# Fitting a nanobody to a YCII-related protein

Our story began with a methionine. It sat in a helix of our target, a YCII-related domain-containing protein from Harpellales, offering a flexible, oily side chain among several leucines.

Here was the target: MGEKTKKMFIAFIRDYTDSECLSRRMASLKPHLADVKKLMKSKVFHSGSVMLNDEGKLCGSIIYLNADSEQEVREIIEKDMFYKNNVWDKDSIIIQKVAIPRL

And here was the starting nanobody: QVQLQESGGGLEQPGGSLRLSCATSGVDLFLKDMGWYRQAPGKQRELVATFSFDQNTKYADFVEGRFTISRDNAKNTVYLQMNGLRPEDTAVYYCHAKDGFEIGRPGEDYWGQGTQVTVSS

Predicted complex (target, then binder):
Amino acid sequence: MGEKTKKMFIAFIRDYTDSECLSRRMASLKPHLADVKKLMKSKVFHSGSVMLNDEGKLCGSIIYLNADSEQEVREIIEKDMFYKNNVWDKDSIIIQKVAIPRL
Amino acid sequence: QVQLQESGGGLEQPGGSLRLSCATSGVDLFLKDMGWYRQAPGKQRELVATFSFDQNTKYADFVEGRFTISRDNAKNTVYLQMNGLRPEDTAVYYCHAKDGFEIGRPGEDYWGQGTQVTVSS
């Protein structure tokens, strides 16, 4: 079942900027990616990228999700190990409904 | 520009140990798949070990648990700890990096100059 009436959302999320955040990110990476793989299998996770600052350093995440609502997207983000382990800055999260053109 | 510089090679006896180092610059190790390759005279370069951006490691079958790849992010350095050395491990060892992410251009391979490991027979 699971008829696809889903919408697409982008989540734009910055990492915290303290000197220990990168360590937390690396410690959380394997469980984060394991969860992403589960979301790919259920077709909730569409695609994602790391954000890089002008120096080419990791500073956040951009993810595209198939979901019914912005609230569902927030719930997915809040279950992620990057959120739980304070990699993702909880006050930085921007969620926007989107459409990707076919070119 | 990406630069990789190996060190730590040398002459060793069978059963001995060496630790190879690959000092990196111009690269963010968190965005690269890192690896060690080796090439003996007259043979093709072959994979020894990899450390991918997602922190997974892989080893060639001939390693048989004797070598360990690791990464020190603070020092921008990748290591290959080589234990239980055998004469067939004699080769030039190369550090390798490639993009672990799509970055708007075709991915590139980067190689160091190599460091000689010689295990006496």

Every structure and outcome here was computed, and none was measured. Residues were numbered sequentially along each chain, not by an antibody scheme.

All three of the binder's recognition loops reached the site. In CDR1, Phe30 lay against target Leu22, Met26 and Leu58, and Leu31 against target Leu52. In CDR2, Asp54 met target Leu33, while Gln55 touched target Leu29 and hydrogen-bonded to the backbone of Met26, our methionine. In CDR3, Phe101 rested on target Val50.

## 1. Proline in place of Leu31

In this model, proline in place of Leu31 appeared to leave the binder far worse at binding. The CDR1 leucine had rested on target Leu52, and the mutant could not be placed reliably. Proline probably cost nonpolar contact and constrained the loop's backbone. Leucine stayed.

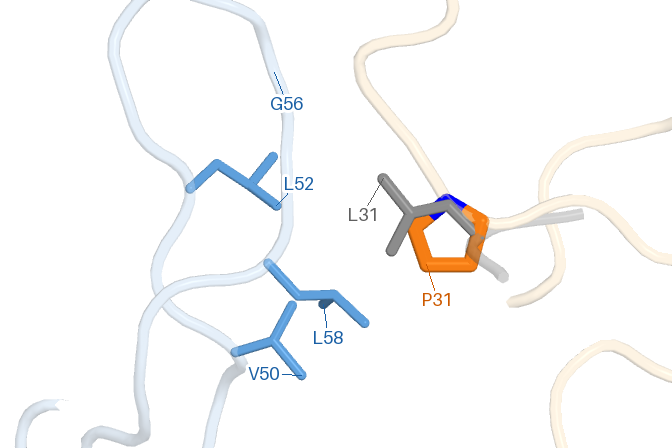
Proline (orange) in place of binder Leu31 (gray), overlaid on the earlier pose, with target Val50, Leu52, Gly56 and Leu58 in blue. Throughout, dashed lines are the polar contacts of just the one model drawn; only those that persist from model to model count as bonds in the text.

## 2. Glycine in place of Gln55

For glycine in place of Gln55, the predicted verdict was destabilizing for binding. Glycine had no side chain to reach target Leu29 or the Met26 backbone, and the binding arrangement became uncertain. Lost contact or a floppier CDR2 may have been responsible. The replacement was dropped.

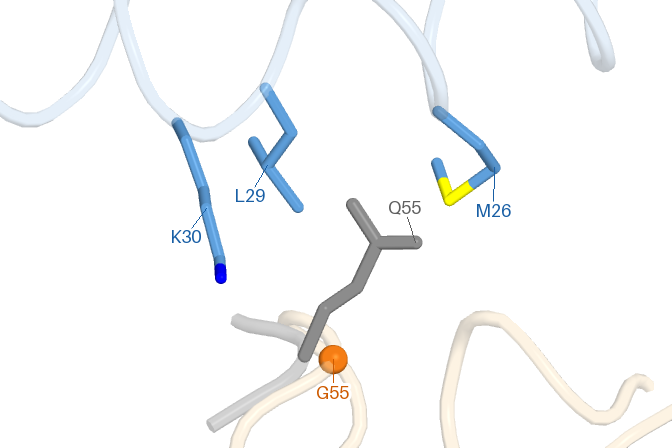
Glycine in place of binder Gln55, with target Met26, Leu29 and Lys30.

## 3. Arginine in place of Phe53

With arginine in place of Phe53, the binder's modelled hold was much weaker. This CDR2 ring had only grazed target Leu29, yet the mutant found no convincing position. A charge was perhaps unwelcome beside the target's helical leucines, and the starting design stood.

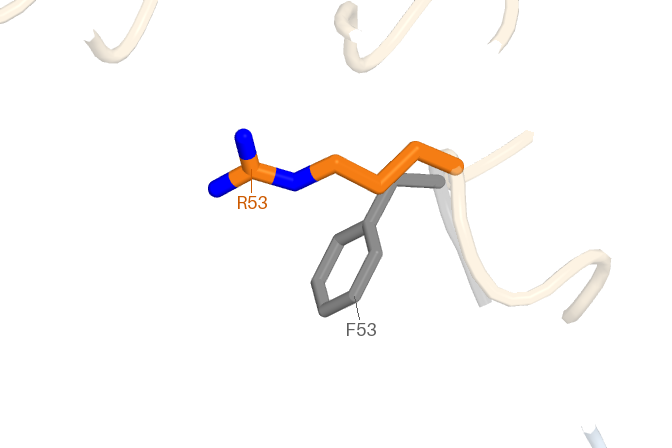
Arginine in place of binder Phe53, overlaid on the earlier pose.

## 4. Arginine in place of Gly107

The mutant with arginine in place of Gly107 had a predicted grip about as tight as before. Neither residue made lasting contact from this CDR3 position. Binder Gln55 lost its packing against target Leu29, at no evident cost. Glycine was retained.

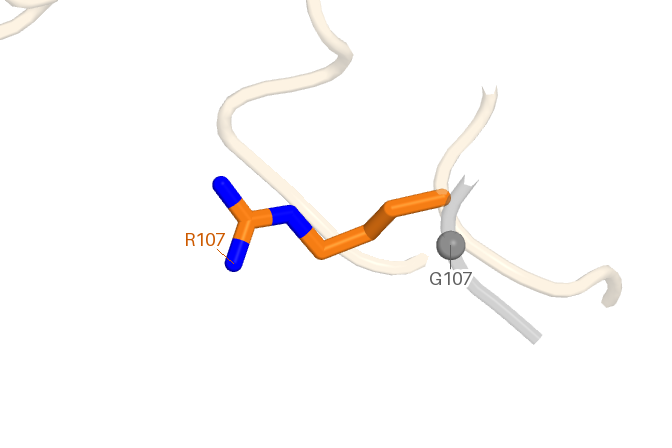
Arginine in place of binder Gly107.

## 5. Glutamine in place of Asp28

When glutamine was put in place of Asp28, binding was predicted to weaken. The CDR1 aspartate had brushed target Gly56, Lys57 and Leu58, and the mutant's placement was doubtful. In this design, a negative charge near the lysine may have helped position the loop. The replacement was set aside.

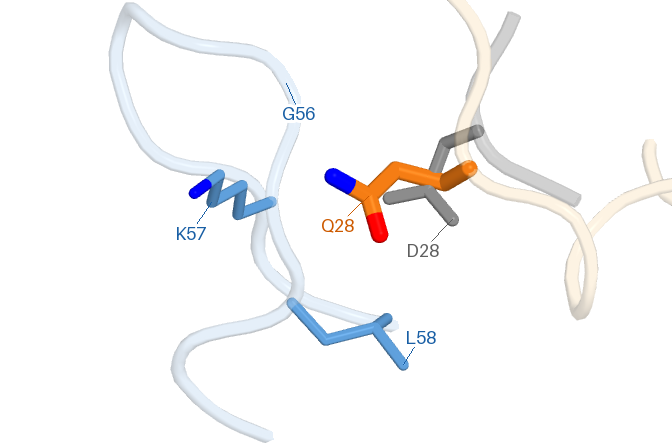
Glutamine in place of binder Asp28, with target Gly56, Lys57 and Leu58.

## 6. Tyrosine in place of Phe30

With tyrosine in place of Phe30, computed binding came out stronger than for the best design so far. The CDR1 ring stayed against target Leu22 and Met26, though no longer against Leu58. Tyrosine added a hydroxyl, but no new hydrogen bond appeared, so the contacts left the gain unexplained. Tyr30 was carried forward.

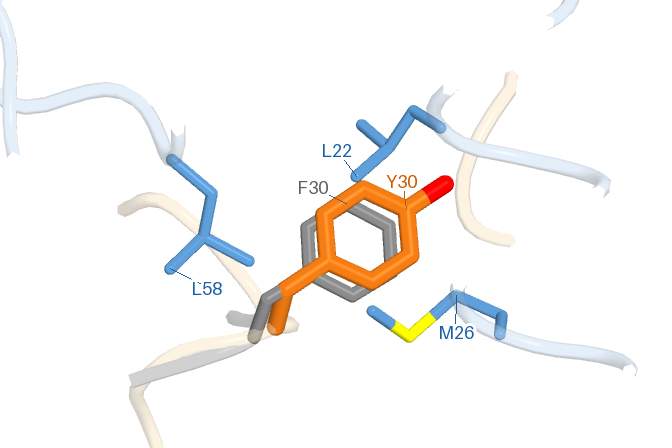
Tyrosine in place of binder Phe30, with target Leu22, Met26 and Leu58.

## 7. Aspartate in place of Pro106

In the model, aspartate in place of Pro106 seemed to leave binding no better or worse. Neither residue engaged the target steadily from CDR3, which probably explained the indifference, although binder Gln55 again slipped off target Leu29. Proline remained.

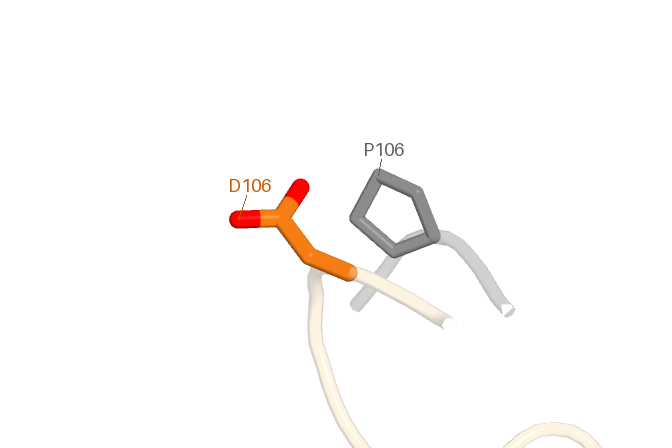
Aspartate in place of binder Pro106.

## 8. Glutamate in place of Leu31

The next replacement was glutamate in place of Leu31, and the computed verdict was strongly destabilizing for binding. By now the leucine leaned on target Leu58, whereas the mutant had no dependable fit. Together with the proline result, this suggested that the spot needed a sizeable nonpolar side chain. Leucine was kept.

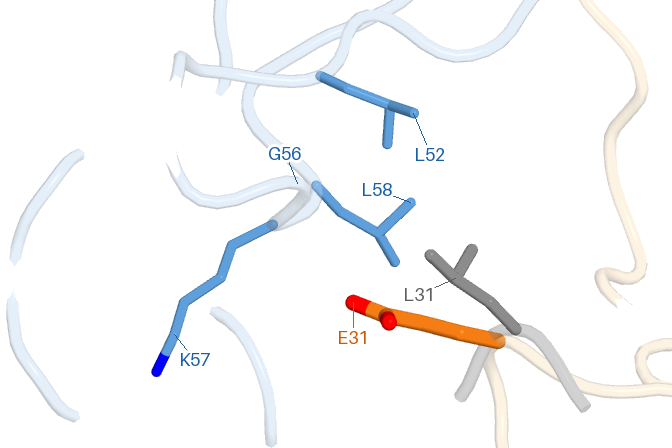
Glutamate in place of binder Leu31, with target Leu52, Gly56, Lys57 and Leu58.

## 9. Lysines in place of Tyr30 and Phe101

With lysine in place of both Tyr30 and Phe101, the binder's predicted hold was far weaker. The tyrosine had covered target Leu22 and Met26, and the phenylalanine target Val50. No trustworthy arrangement emerged without them. Burying charges on those oily surfaces was probably costly, but neither replacement could be blamed alone. Both were discarded.

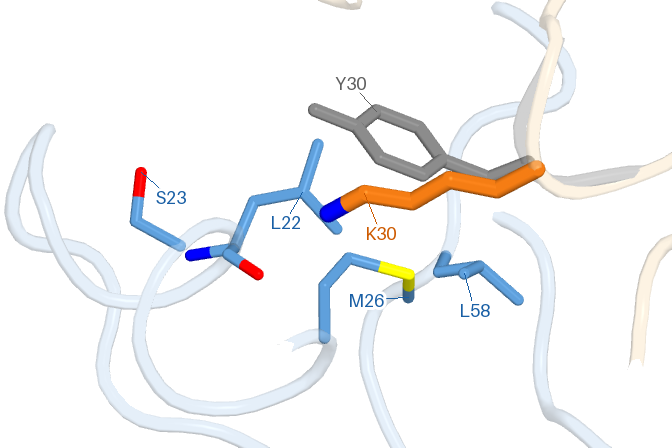
Lysine in place of binder Tyr30, overlaid on the earlier pose, with target Leu22, Ser23, Met26 and Leu58.

## 10. Tryptophan in place of Gln55

Tryptophan in place of Gln55 made the modelled grip much looser than before. Glutamine had reached target Leu29 and the Met26 backbone, while the mutant's position was unresolved. If glycine had offered too little side chain, this rigid double ring plausibly offered too much. It was not adopted.

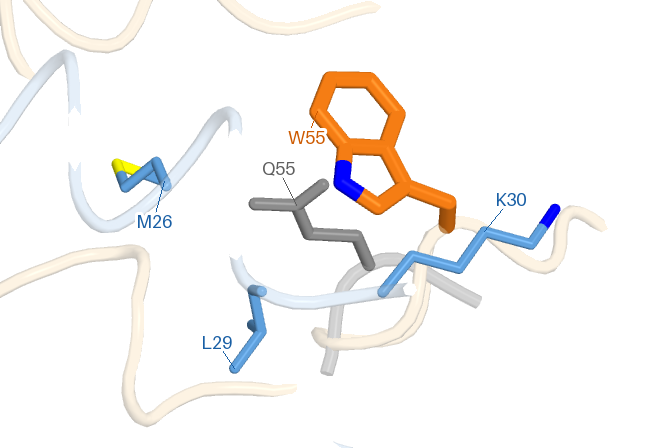
Tryptophan in place of binder Gln55, with target Met26, Leu29 and Lys30.

## 11. Alanine in place of Asp28

Once alanine stood in place of Asp28, binding was expected to weaken. Aspartate had skimmed target Gly56 and Lys57, but alanine skimmed only Gly56. A methyl group was perhaps too short to engage the lysine. Alanine was dropped.

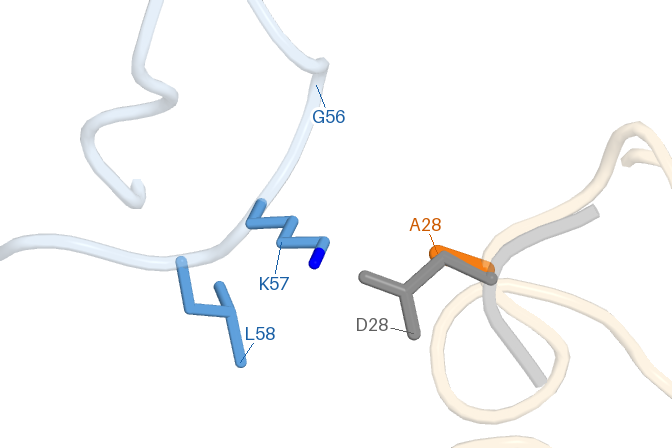
Alanine in place of binder Asp28, with target Gly56, Lys57 and Leu58.

## 12. Tryptophan in place of Phe53

With tryptophan in place of Phe53, predicted binding came out stronger than for the best design so far. Where phenylalanine had hardly reached target Leu29, tryptophan settled against target Leu33. The larger ring apparently supplied a broad nonpolar face that arginine could not. Trp53 joined Tyr30 in the binder.

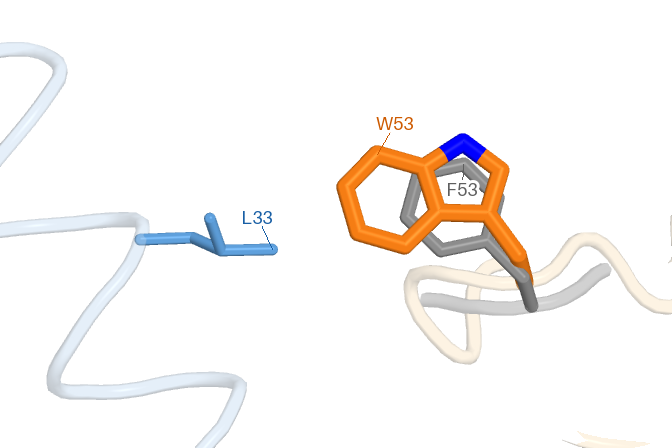
Tryptophan in place of binder Phe53, with target Leu33.

## 13. Isoleucine in place of Tyr30, glutamate in place of Phe101

As modelled, isoleucine in place of Tyr30 together with glutamate in place of Phe101 left the binder far worse at binding. Isoleucine preserved the contacts tyrosine now made with target Leu22, Met26 and Leu58, but glutamate lost target Val50. That cast suspicion on the glutamate, although the pair could not be disentangled. Neither was kept.

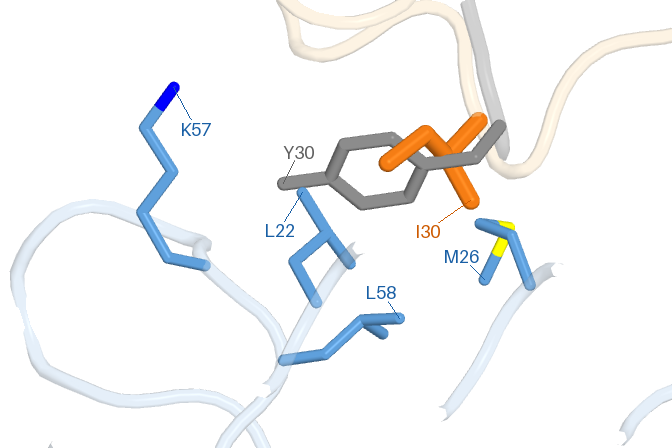
Isoleucine in place of binder Tyr30, with target Leu22, Met26, Lys57 and Leu58.

## 14. Glutamine in place of Asp28

When glutamine went in place of Asp28 this time, binding was predicted to strengthen. Aspartate had by now formed a salt bridge with target Lys57. Glutamine gave that up but still lay against the lysine, and binder Tyr30 gained a hydrogen bond to the backbone of target Leu58.

Why the reversal from mutant 5? The binder had since acquired Tyr30 and Trp53, and in that setting the new bond may have outweighed the lost charge pair. Gln28 was carried forward.

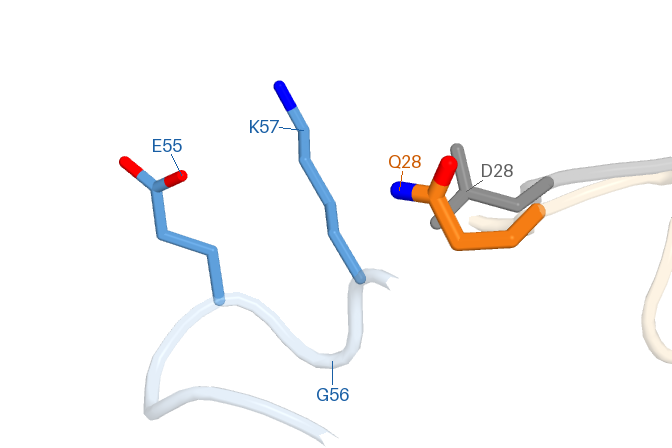
Glutamine in place of binder Asp28, with target Glu55, Gly56 and Lys57.

## 15. Leucine in place of Asp54

For leucine in place of Asp54, the predicted verdict was severely destabilizing for binding. The CDR2 aspartate had lightly touched target Leu29, Lys30 and Leu33. Leucine pressed against Leu33, and binder Gln55 gained packing with target Met26, so the contacts did not explain the loss. Aspartate stayed.

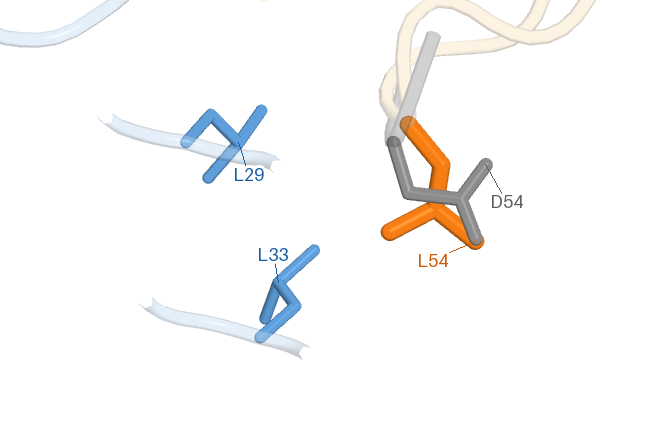
Leucine in place of binder Asp54, with target Leu29 and Leu33.

## 16. Valine in place of binder Leu29, leucine in place of Gln55

With valine in place of its own Leu29 and leucine in place of Gln55, the binder's computed hold was stronger. Its position 29, in CDR1, made no lasting contact before or after. Gln55 had touched target Leu29 and hydrogen-bonded to the Met26 backbone and, through its own backbone, to target Lys30.

Leu55 traded those bonds for packing across target Met26, Leu29 and Lys30. A medium-sized nonpolar side chain plausibly suited this helix, though valine could have contributed indirectly. Both replacements were kept.

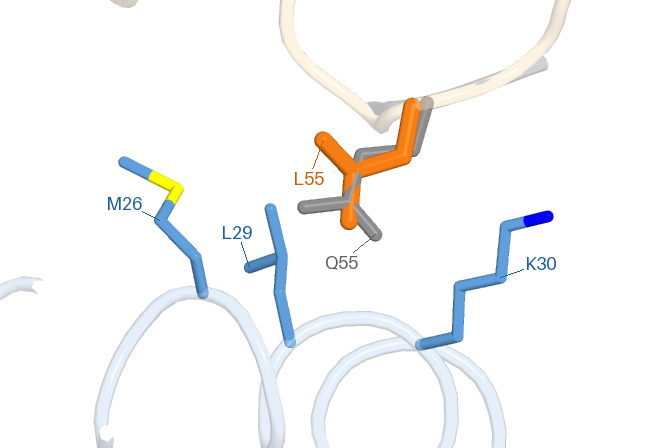
Leucine in place of binder Gln55, with target Met26, Leu29 and Lys30.

## 17. Glutamate in place of Asp54

Glutamate in place of Asp54 left the predicted grip about as tight as before. Aspartate's glancing contacts gave way to packing against target Leu33, and the backbone of binder Leu55 gained a hydrogen bond to target Lys30. Leucine at position 54 had reached Leu33 too, so charge or polarity seemed to matter more than that contact. Aspartate was retained.

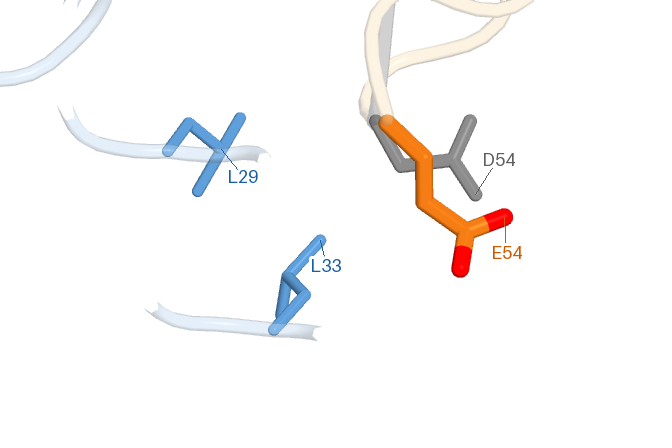
Glutamate in place of binder Asp54, with target Leu29 and Leu33.

## 18. Methionine in place of Phe101

With methionine in place of Phe101, computed binding came out about equal to the best design so far. Both side chains rested on target Val50, suggesting that this CDR3 contact did not require a ring. Binder Leu55 lost its packing with target Met26. Phenylalanine remained.

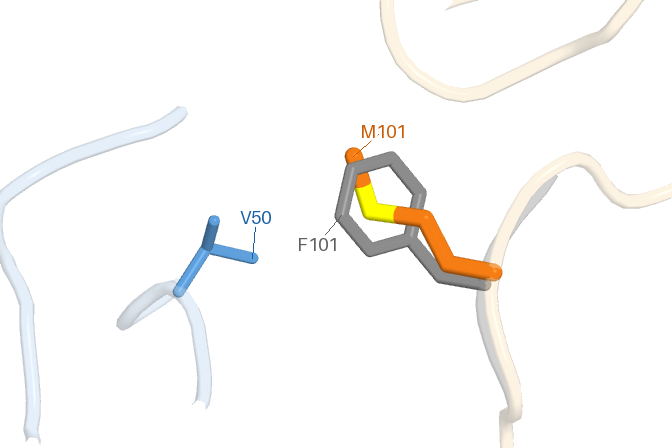
Methionine in place of binder Phe101, with target Val50.

## What this target wanted

The overall best design came from mutant 16 and carried Gln28, Val29, Tyr30, Trp53 and Leu55. It was predicted to bind far better than the start, and its interface was modelled with confidence.

Its sequence was: QVQLQESGGGLEQPGGSLRLSCATSGVQVYLKDMGWYRQAPGKQRELVATFSWDLNTKYADFVEGRFTISRDNAKNTVYLQMNGLRPEDTAVYYCHAKDGFEIGRPGEDYWGQGTQVTVSS

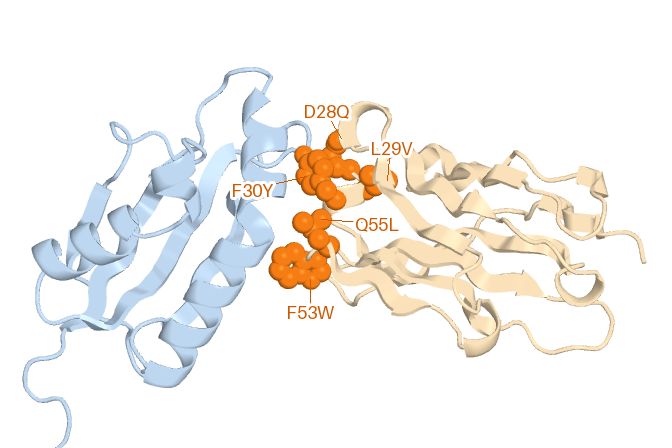
The final complex, with the target pale blue, the binder pale orange and side chains that differ from the start as orange spheres.

So what did the predictions favor? Chiefly, they favored nonpolar side chains of the right size. In CDR1, that meant tyrosine at 30, covering target Leu22, Met26 and Leu58 and bonding to the Leu58 backbone, and leucine at 31, against target Leu52 and Leu58. In CDR2, it meant tryptophan at 53 against target Leu33 and a medium-sized residue at 55, where leucine was tested only alongside binder Val29. In CDR3, phenylalanine or methionine at 101 served for target Val50.

Around that core, they favored an acidic residue at binder position 54 and, once Tyr30 and Trp53 were present, glutamine at 28 beside target Lys57. The replacements at binder positions 106 and 107 made little difference. The predictions argued against alanine at 28, proline or glutamate at 31, arginine at 53, leucine at 54, and glycine or tryptophan at 55. On the evidence of paired replacements only, they also discouraged charges at 30 and 101, where the binder faced the target's oily surface.